# Minibinder design against a STAS/SEC14 domain-containing protein

The target is a STAS/SEC14 domain-containing protein from a marine sediment metagenome.

Target sequence: MDMKIPEYEFLKDKNILLLKPSLIHRSQDSIETLRKIIELVAKYGYPNVLGDFRGLEIDFSLWSTIEKSKQWKRLGVSWNVKLAAVFDKLEDGNLMRINTLFSHGFNVTAYTDYDEAIEWLSKT

Starting binder, the first incumbent: SELEKDFKKLKKKFAKVYAKAKKKLKKAGVSEDDIDEELDDEEFQENVDEIIEVFKKSAKRTPDPERLRKAMAAEVEFYEDYVDDIMRELGLQ

All structures and binding effects here come from computation, not measurement.

## Round 1

Is I51W/E89V expected to enhance or reduce affinity?

Result: Expected to reduce it sharply. Binder Ile51, on helix 3, nestles against target Leu62, Trp63 and Ile66, whereas binder Glu89 only grazes target Ile31. The variant cannot be placed reliably, perhaps because tryptophan overfills the space.

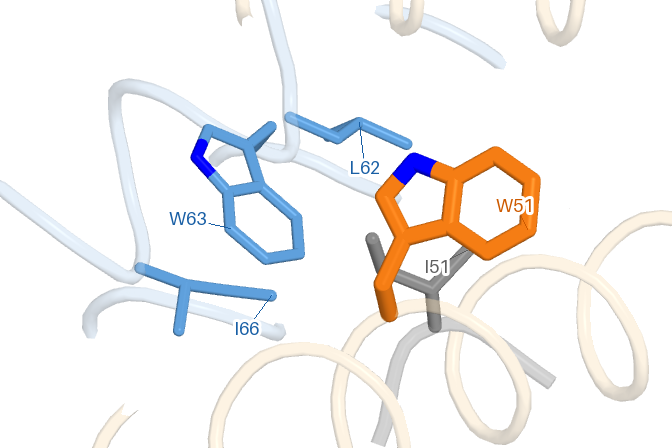
I51W beside target Leu62, Trp63 and Ile66, with the old side chain gray, the new orange and target residues blue. Throughout, dashed lines are the polar contacts of just the one model drawn; some don't hold up in repeat predictions, and the text doesn't count them.

## Round 2

Is S58Q/A71L predicted to help, hurt or be neutral?

Result: It helps, and becomes the incumbent. Binder Gln58 trades serine's hydrogen bond to target Asp92 for packing, while Leu71, on helix 4, newly reaches target Gly93. Either longer side chain may bury more surface. Binder Asp81 gains a salt bridge to target Arg26; binder Arg61 loses its bridge to Asp92.

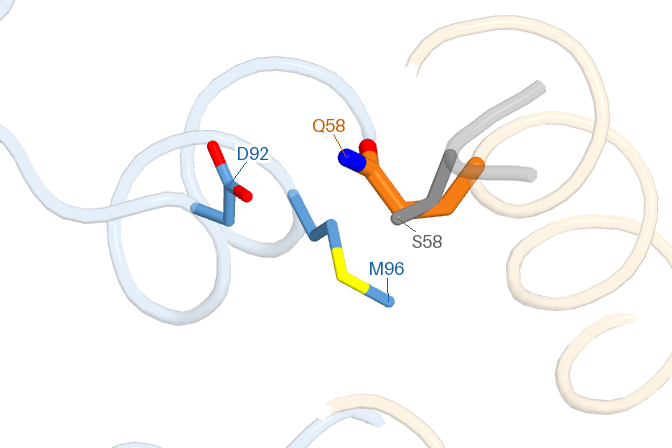
S58Q beside target Asp92 and Met96.

## Round 3

Is E75A/F78L predicted to improve on the incumbent?

Result: No, it is a large step backward. Binder Glu75 hydrogen-bonds to the target's Leu62 backbone and pairs with its Arg97, while binder Phe78 rests on target Ser61. Alanine cannot supply those polar bonds, though either replacement could explain why no dependable complex emerges.

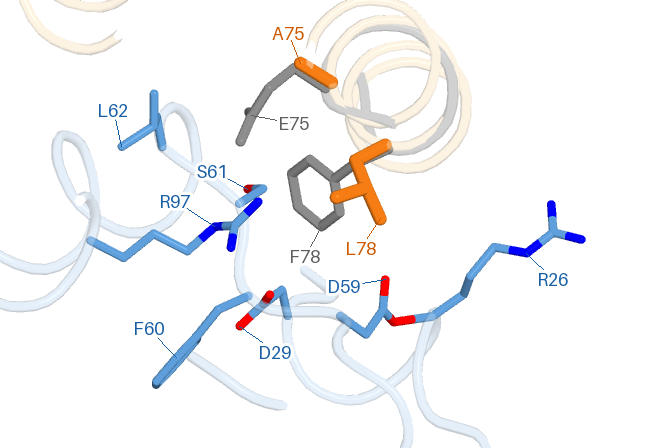
E75A/F78L overlaid on the earlier pose, near target Ser61, Leu62 and Arg97.

## Round 4

Is R67N/E75M predicted to bind better or worse than the incumbent?

Result: Far worse, with no clear binding position. The replacements remove the binder charges that pair with target Asp92 and Arg97. Methionine has roughly glutamate's reach, but is probably a poor substitute for its hydrogen-bonding carboxylate.

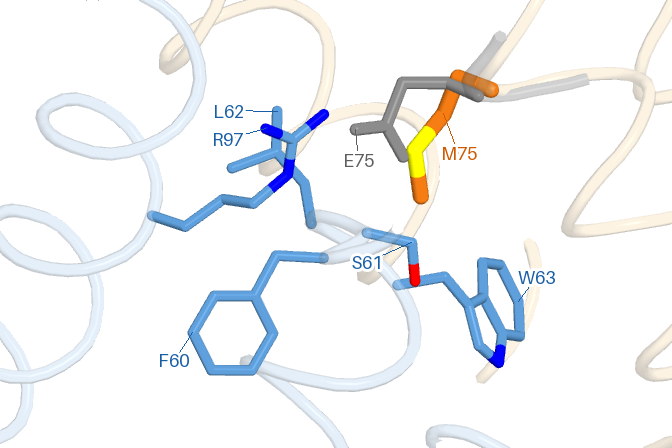
E75M overlaid on the earlier pose, near target Ser61, Leu62 and Arg97.

## Round 5

If we make E50Q/E75M, do we lose predicted affinity?

Result: Yes, it falls steeply, and placement is uncertain. Glutamine could in principle preserve binder Glu50's hydrogen bond to target His104. Suspicion therefore returns to E75M, although it is never tested alone.

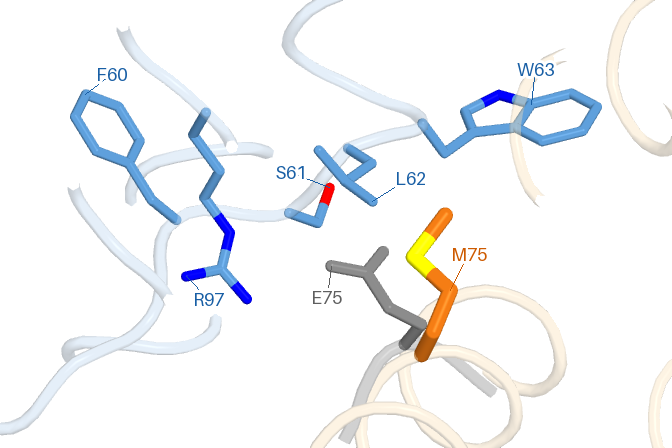
E75M overlaid on the earlier pose, near target Leu62, Trp63 and Arg97.

## Round 6

After F55W/E77R/Y82F/D85S, how well is the design expected to bind?

Result: Probably much less well. Binder Trp55 keeps phenylalanine's contact with target Leu62 but loses Met96. Binder Phe82 moves from target Trp63 to Glu67. Salt bridges to target Arg26 and Lys4 vanish as binder Glu77 and Asp85 are replaced, so both packing and charge may contribute.

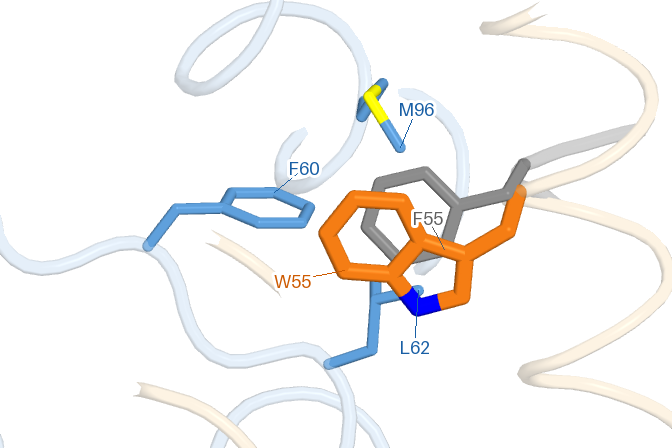
F55W beside target Phe60, Leu62 and Met96.

## Round 7

Is E50Y/R67Y/Y82M/E89M expected to enhance or reduce affinity?

Result: Expected to do neither, so the incumbent stays. The binder shifts: its Tyr50 hydrogen-bonds to target Thr100 and Ser103, its Tyr67 bonds to the target's Gly93 backbone, and its Met82 touches target Trp63 and Glu67. These contacts may offset the lost salt bridges of binder Arg67 and Glu89 and hydrogen bonds of Asn47.

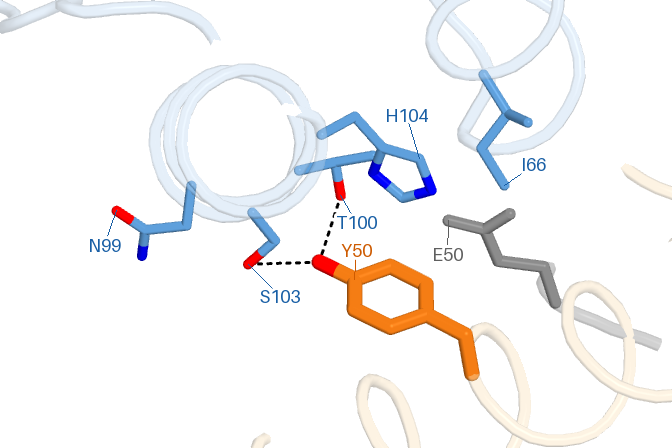
E50Y beside target Thr100, Ser103 and His104.

## Round 8

Rate the predicted effect of A74S/E75D: helps, hurts or neutral?

Result: Helps, and both replacements carry forward. Binder Ser74 adds a hydrogen bond to the target's Phe60 backbone. Binder Asp75 gives up target Arg97 but bonds to Ser61 and the backbone of Leu62 and Trp63. Binder Phe55 and Leu71 now touch Phe60, although binder Arg67 loses target Asp92. Short polar side chains seem to suit this target loop and the helix start beside it.

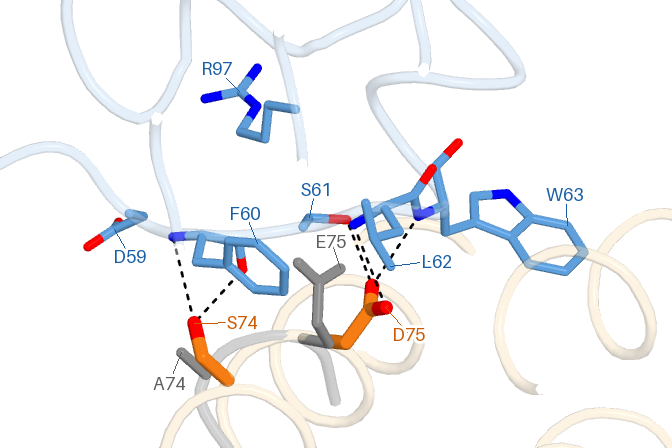
A74S/E75D beside target Phe60, Ser61, Leu62 and Trp63.

## Round 9

Is E43D/E50R/I51E/V54D predicted to improve on the incumbent?

Result: No, it is a major setback, without a trustworthy docking arrangement. Binder Ile51 and Val54 together cover target Leu62, Trp63, Ile66 and Met96, where burying acids is probably costly. Binder Glu50, which bonds to target His104, also has its charge reversed.

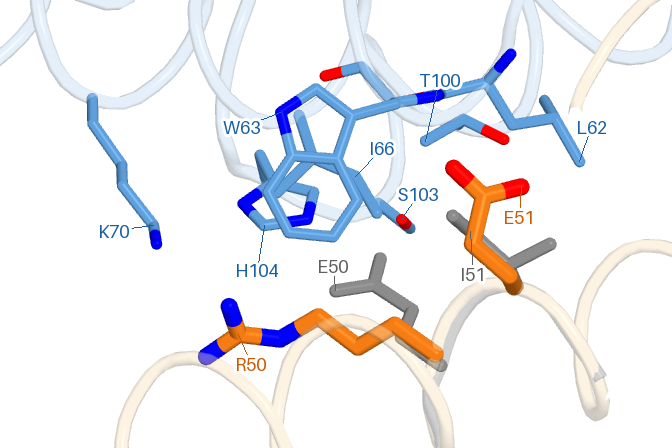
E50R/I51E overlaid on the earlier pose, near target Leu62, Ile66 and His104.

## Round 10

Is N47Y/E50V/E77A/Y82I predicted to bind better or worse than the incumbent?

Result: Much worse, and its position is unresolved. Binder Asn47 hydrogen-bonds to target Glu67 and Lys70, binder Glu50 bonds to target His104, and binder Tyr82 leans on target Trp63. Disturbing these together plausibly loosens the interface's rim.

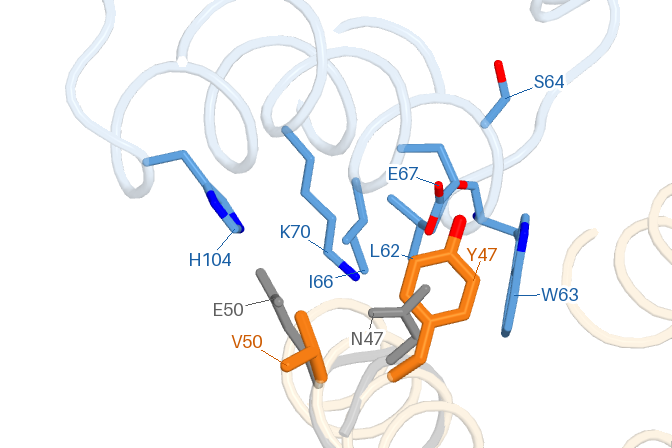
N47Y/E50V overlaid on the earlier pose, near target Glu67, Lys70 and His104.

## Round 11

If we make R61E/R67W/D75E/E77L, do we lose predicted affinity?

Result: Yes, a great deal. Binder Glu75 recovers target Arg97 but forfeits aspartate's hydrogen bonds to Ser61 and Trp63, while binder Phe55 and Leu71 leave target Phe60. This suggests the shorter acid fits better, although R67W also removes a salt bridge to target Glu91.

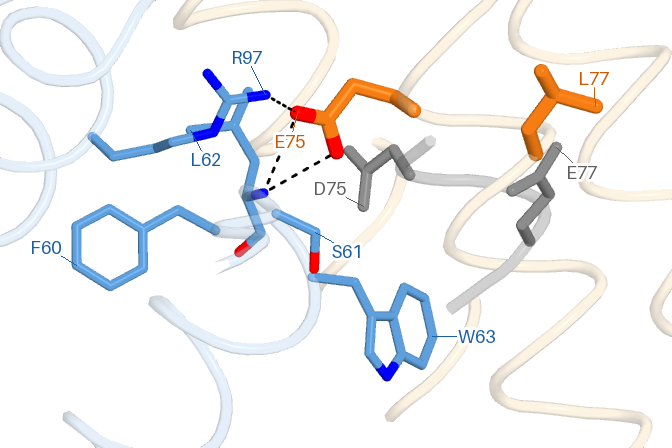
D75E/E77L with target Phe60, Ser61, Trp63 and Arg97.

## Round 12

After F44Y/R61G/Y79F/Y82Q, how well is the design expected to bind?

Result: Probably far less well. In the incumbent, binder Phe44, Tyr79 and Tyr82 surround target Trp63. The variant shifts: its Tyr44 and Gln82 make no lasting contact, and its Phe79 moves to target Ile31, Thr65, Lys68 and Ser69. Breaking up the aromatic cluster is a likely cause.

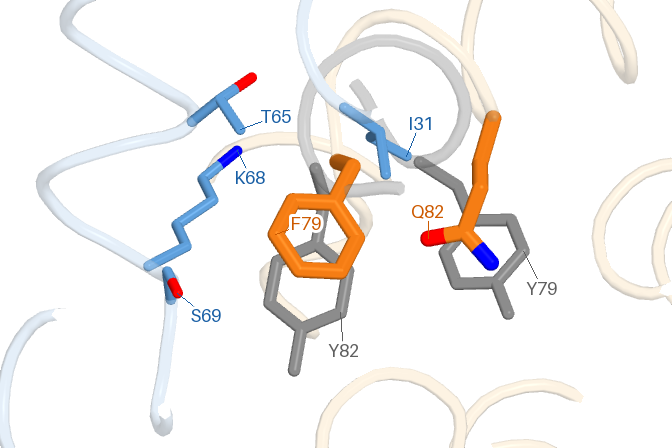
Y79F/Y82Q with the old binder overlaid on the new pose, near target Ile31, Thr65, Lys68 and Ser69.

## Round 13

Is V54M/F55M/T62S/F78L expected to enhance or reduce affinity?

Result: Expected to reduce it greatly. Binder Met55 loses target Phe60 and Leu62, binder Leu78 loses target Trp63 and Ser64, and binder Met54 only skims the surface. Binder Ser74's hydrogen bond also disappears. The phenylalanine rings may be needed to seat the target loop.

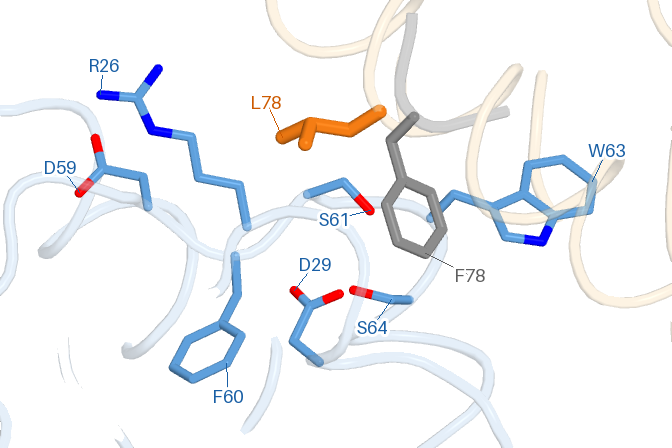
F78L beside target Ser61, Trp63 and Ser64.

## Round 14

Is L3F/V54M/Y79F/D85R predicted to help, hurt or be neutral?

Result: It helps, giving a new incumbent. Binder Met54 keeps target Leu62 and exchanges Met96 for Asn99 and Thr100, while binder Phe79 stays on target Trp63. Binder Arg85 only brushes target Asp29, and binder Phe3 has no persistent target contact. Methionine's reach may explain the gain, but no replacement is isolated. V54M and Y79F each appear in an earlier losing variant, so accompanying changes matter.

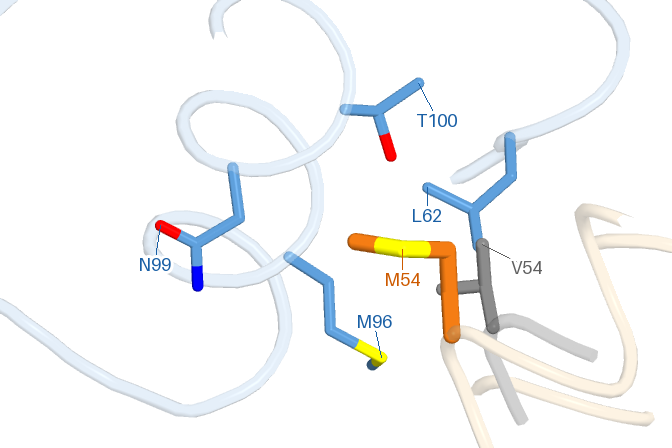
V54M beside target Leu62, Met96, Asn99 and Thr100.

## Round 15

Is F44L/V48F/L71A/F79A predicted to improve on the incumbent?

Result: No, it falls far behind, with no convincing fit. Binder Leu71 lies against target Phe60, Asp92, Gly93 and Met96, while binder Phe44 and Phe79 flank target Trp63. Smaller side chains probably leave gaps, and binder Phe48 may crowd that tryptophan.

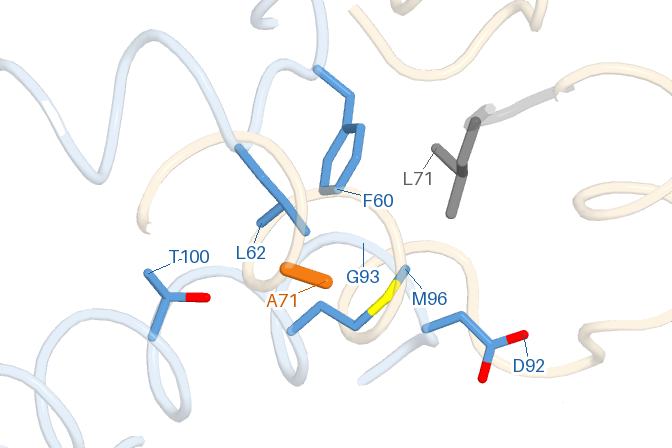
L71A overlaid on the earlier pose, near target Phe60, Gly93 and Met96.

## Round 16

Is E50R/D75V predicted to bind better or worse than the incumbent?

Result: Far worse, with an uncertain arrangement. Valine cannot reproduce binder Asp75's hydrogen bonds, and arginine may disrupt those from binder Glu50 to target Ser103 and His104. Either loss could be responsible.

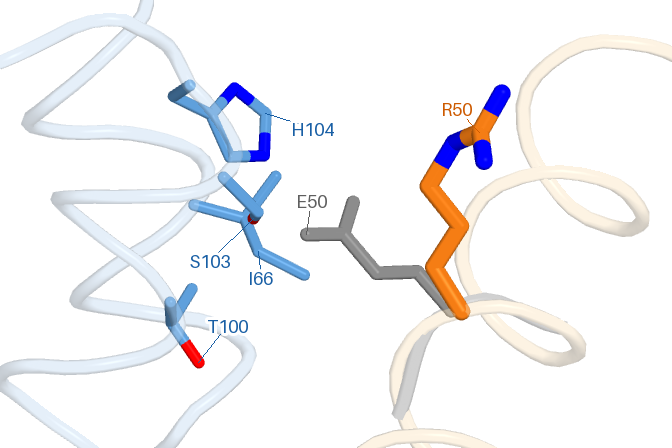
E50R overlaid on the earlier pose, near target Ile66, Ser103 and His104.

## Round 17

If we make E50R/I51V/Q58T/L68V, do we lose predicted affinity?

Result: Yes, heavily, and no reliable complex emerges. Besides replacing binder Glu50, the variant shortens Ile51 over target Leu62, Trp63 and Ile66, and binder Gln58 and Leu68 beside target Asp92 and Met96. Looser packing may compound lost hydrogen bonds.

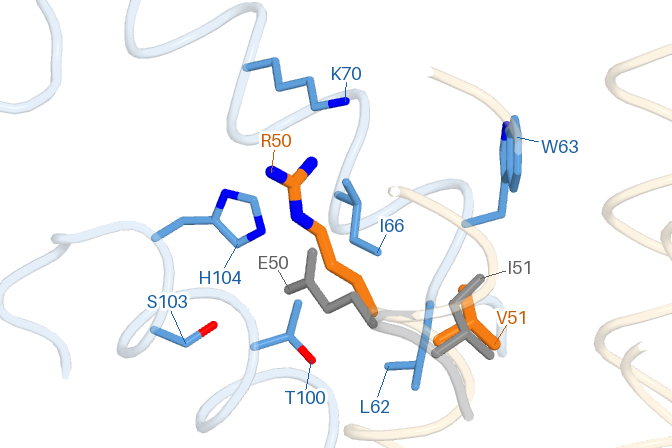
E50R/I51V overlaid on the earlier pose, near target Leu62, Trp63, Ile66 and His104.

## What this target wants

The best design, from round 14, carries L3F/V54M/S58Q/A71L/A74S/E75D/Y79F/D85R. It is predicted to bind far better than the start, through a confidently modelled interface.

Final sequence: SEFEKDFKKLKKKFAKVYAKAKKKLKKAGVSEDDIDEELDDEEFQENVDEIIEMFKKQAKRTPDPERLRKLMASDVEFFEDYVDRIMRELGLQ

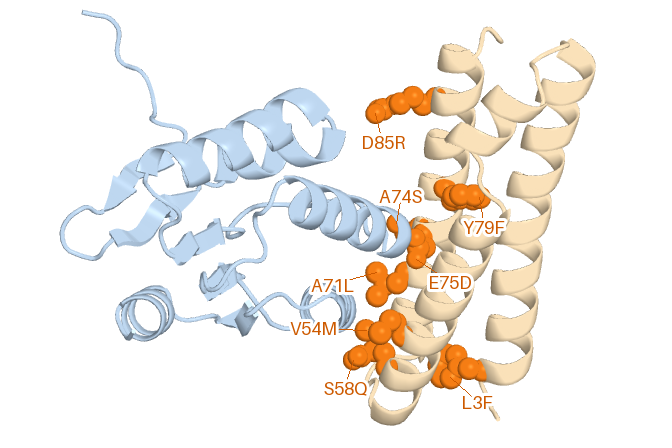
The final complex, with the target pale blue, the binder pale orange and side chains that differ from the start as orange spheres.

The predictions favor a hydrophobic centre. Binder Phe44, Phe78, Phe79 and Tyr82 put aromatic rings around target Trp63. Binder Ile51, Met54 and Phe55 cover target Leu62, and binder Leu68 and Leu71 extend the packing over target Met96.

Around this centre, they favor well-fitted polar groups, notably short Ser74 and Asp75 on the binder against target Phe60 through Trp63. At the rim, binder Asn47 bonds to target Glu67 and Lys70, binder Glu50 to target Ser103 and His104, and binder Gln58 and Thr62 to target Asp92, while binder Arg67 pairs with target Glu91.

They disfavor nonpolar residues at binder position 75, arginine at 50, tryptophan at 51 or 55, acids at 51 and 54, and stripping away several aromatic rings at once. Because every round combines replacements, these preferences are inferences from groups of changes.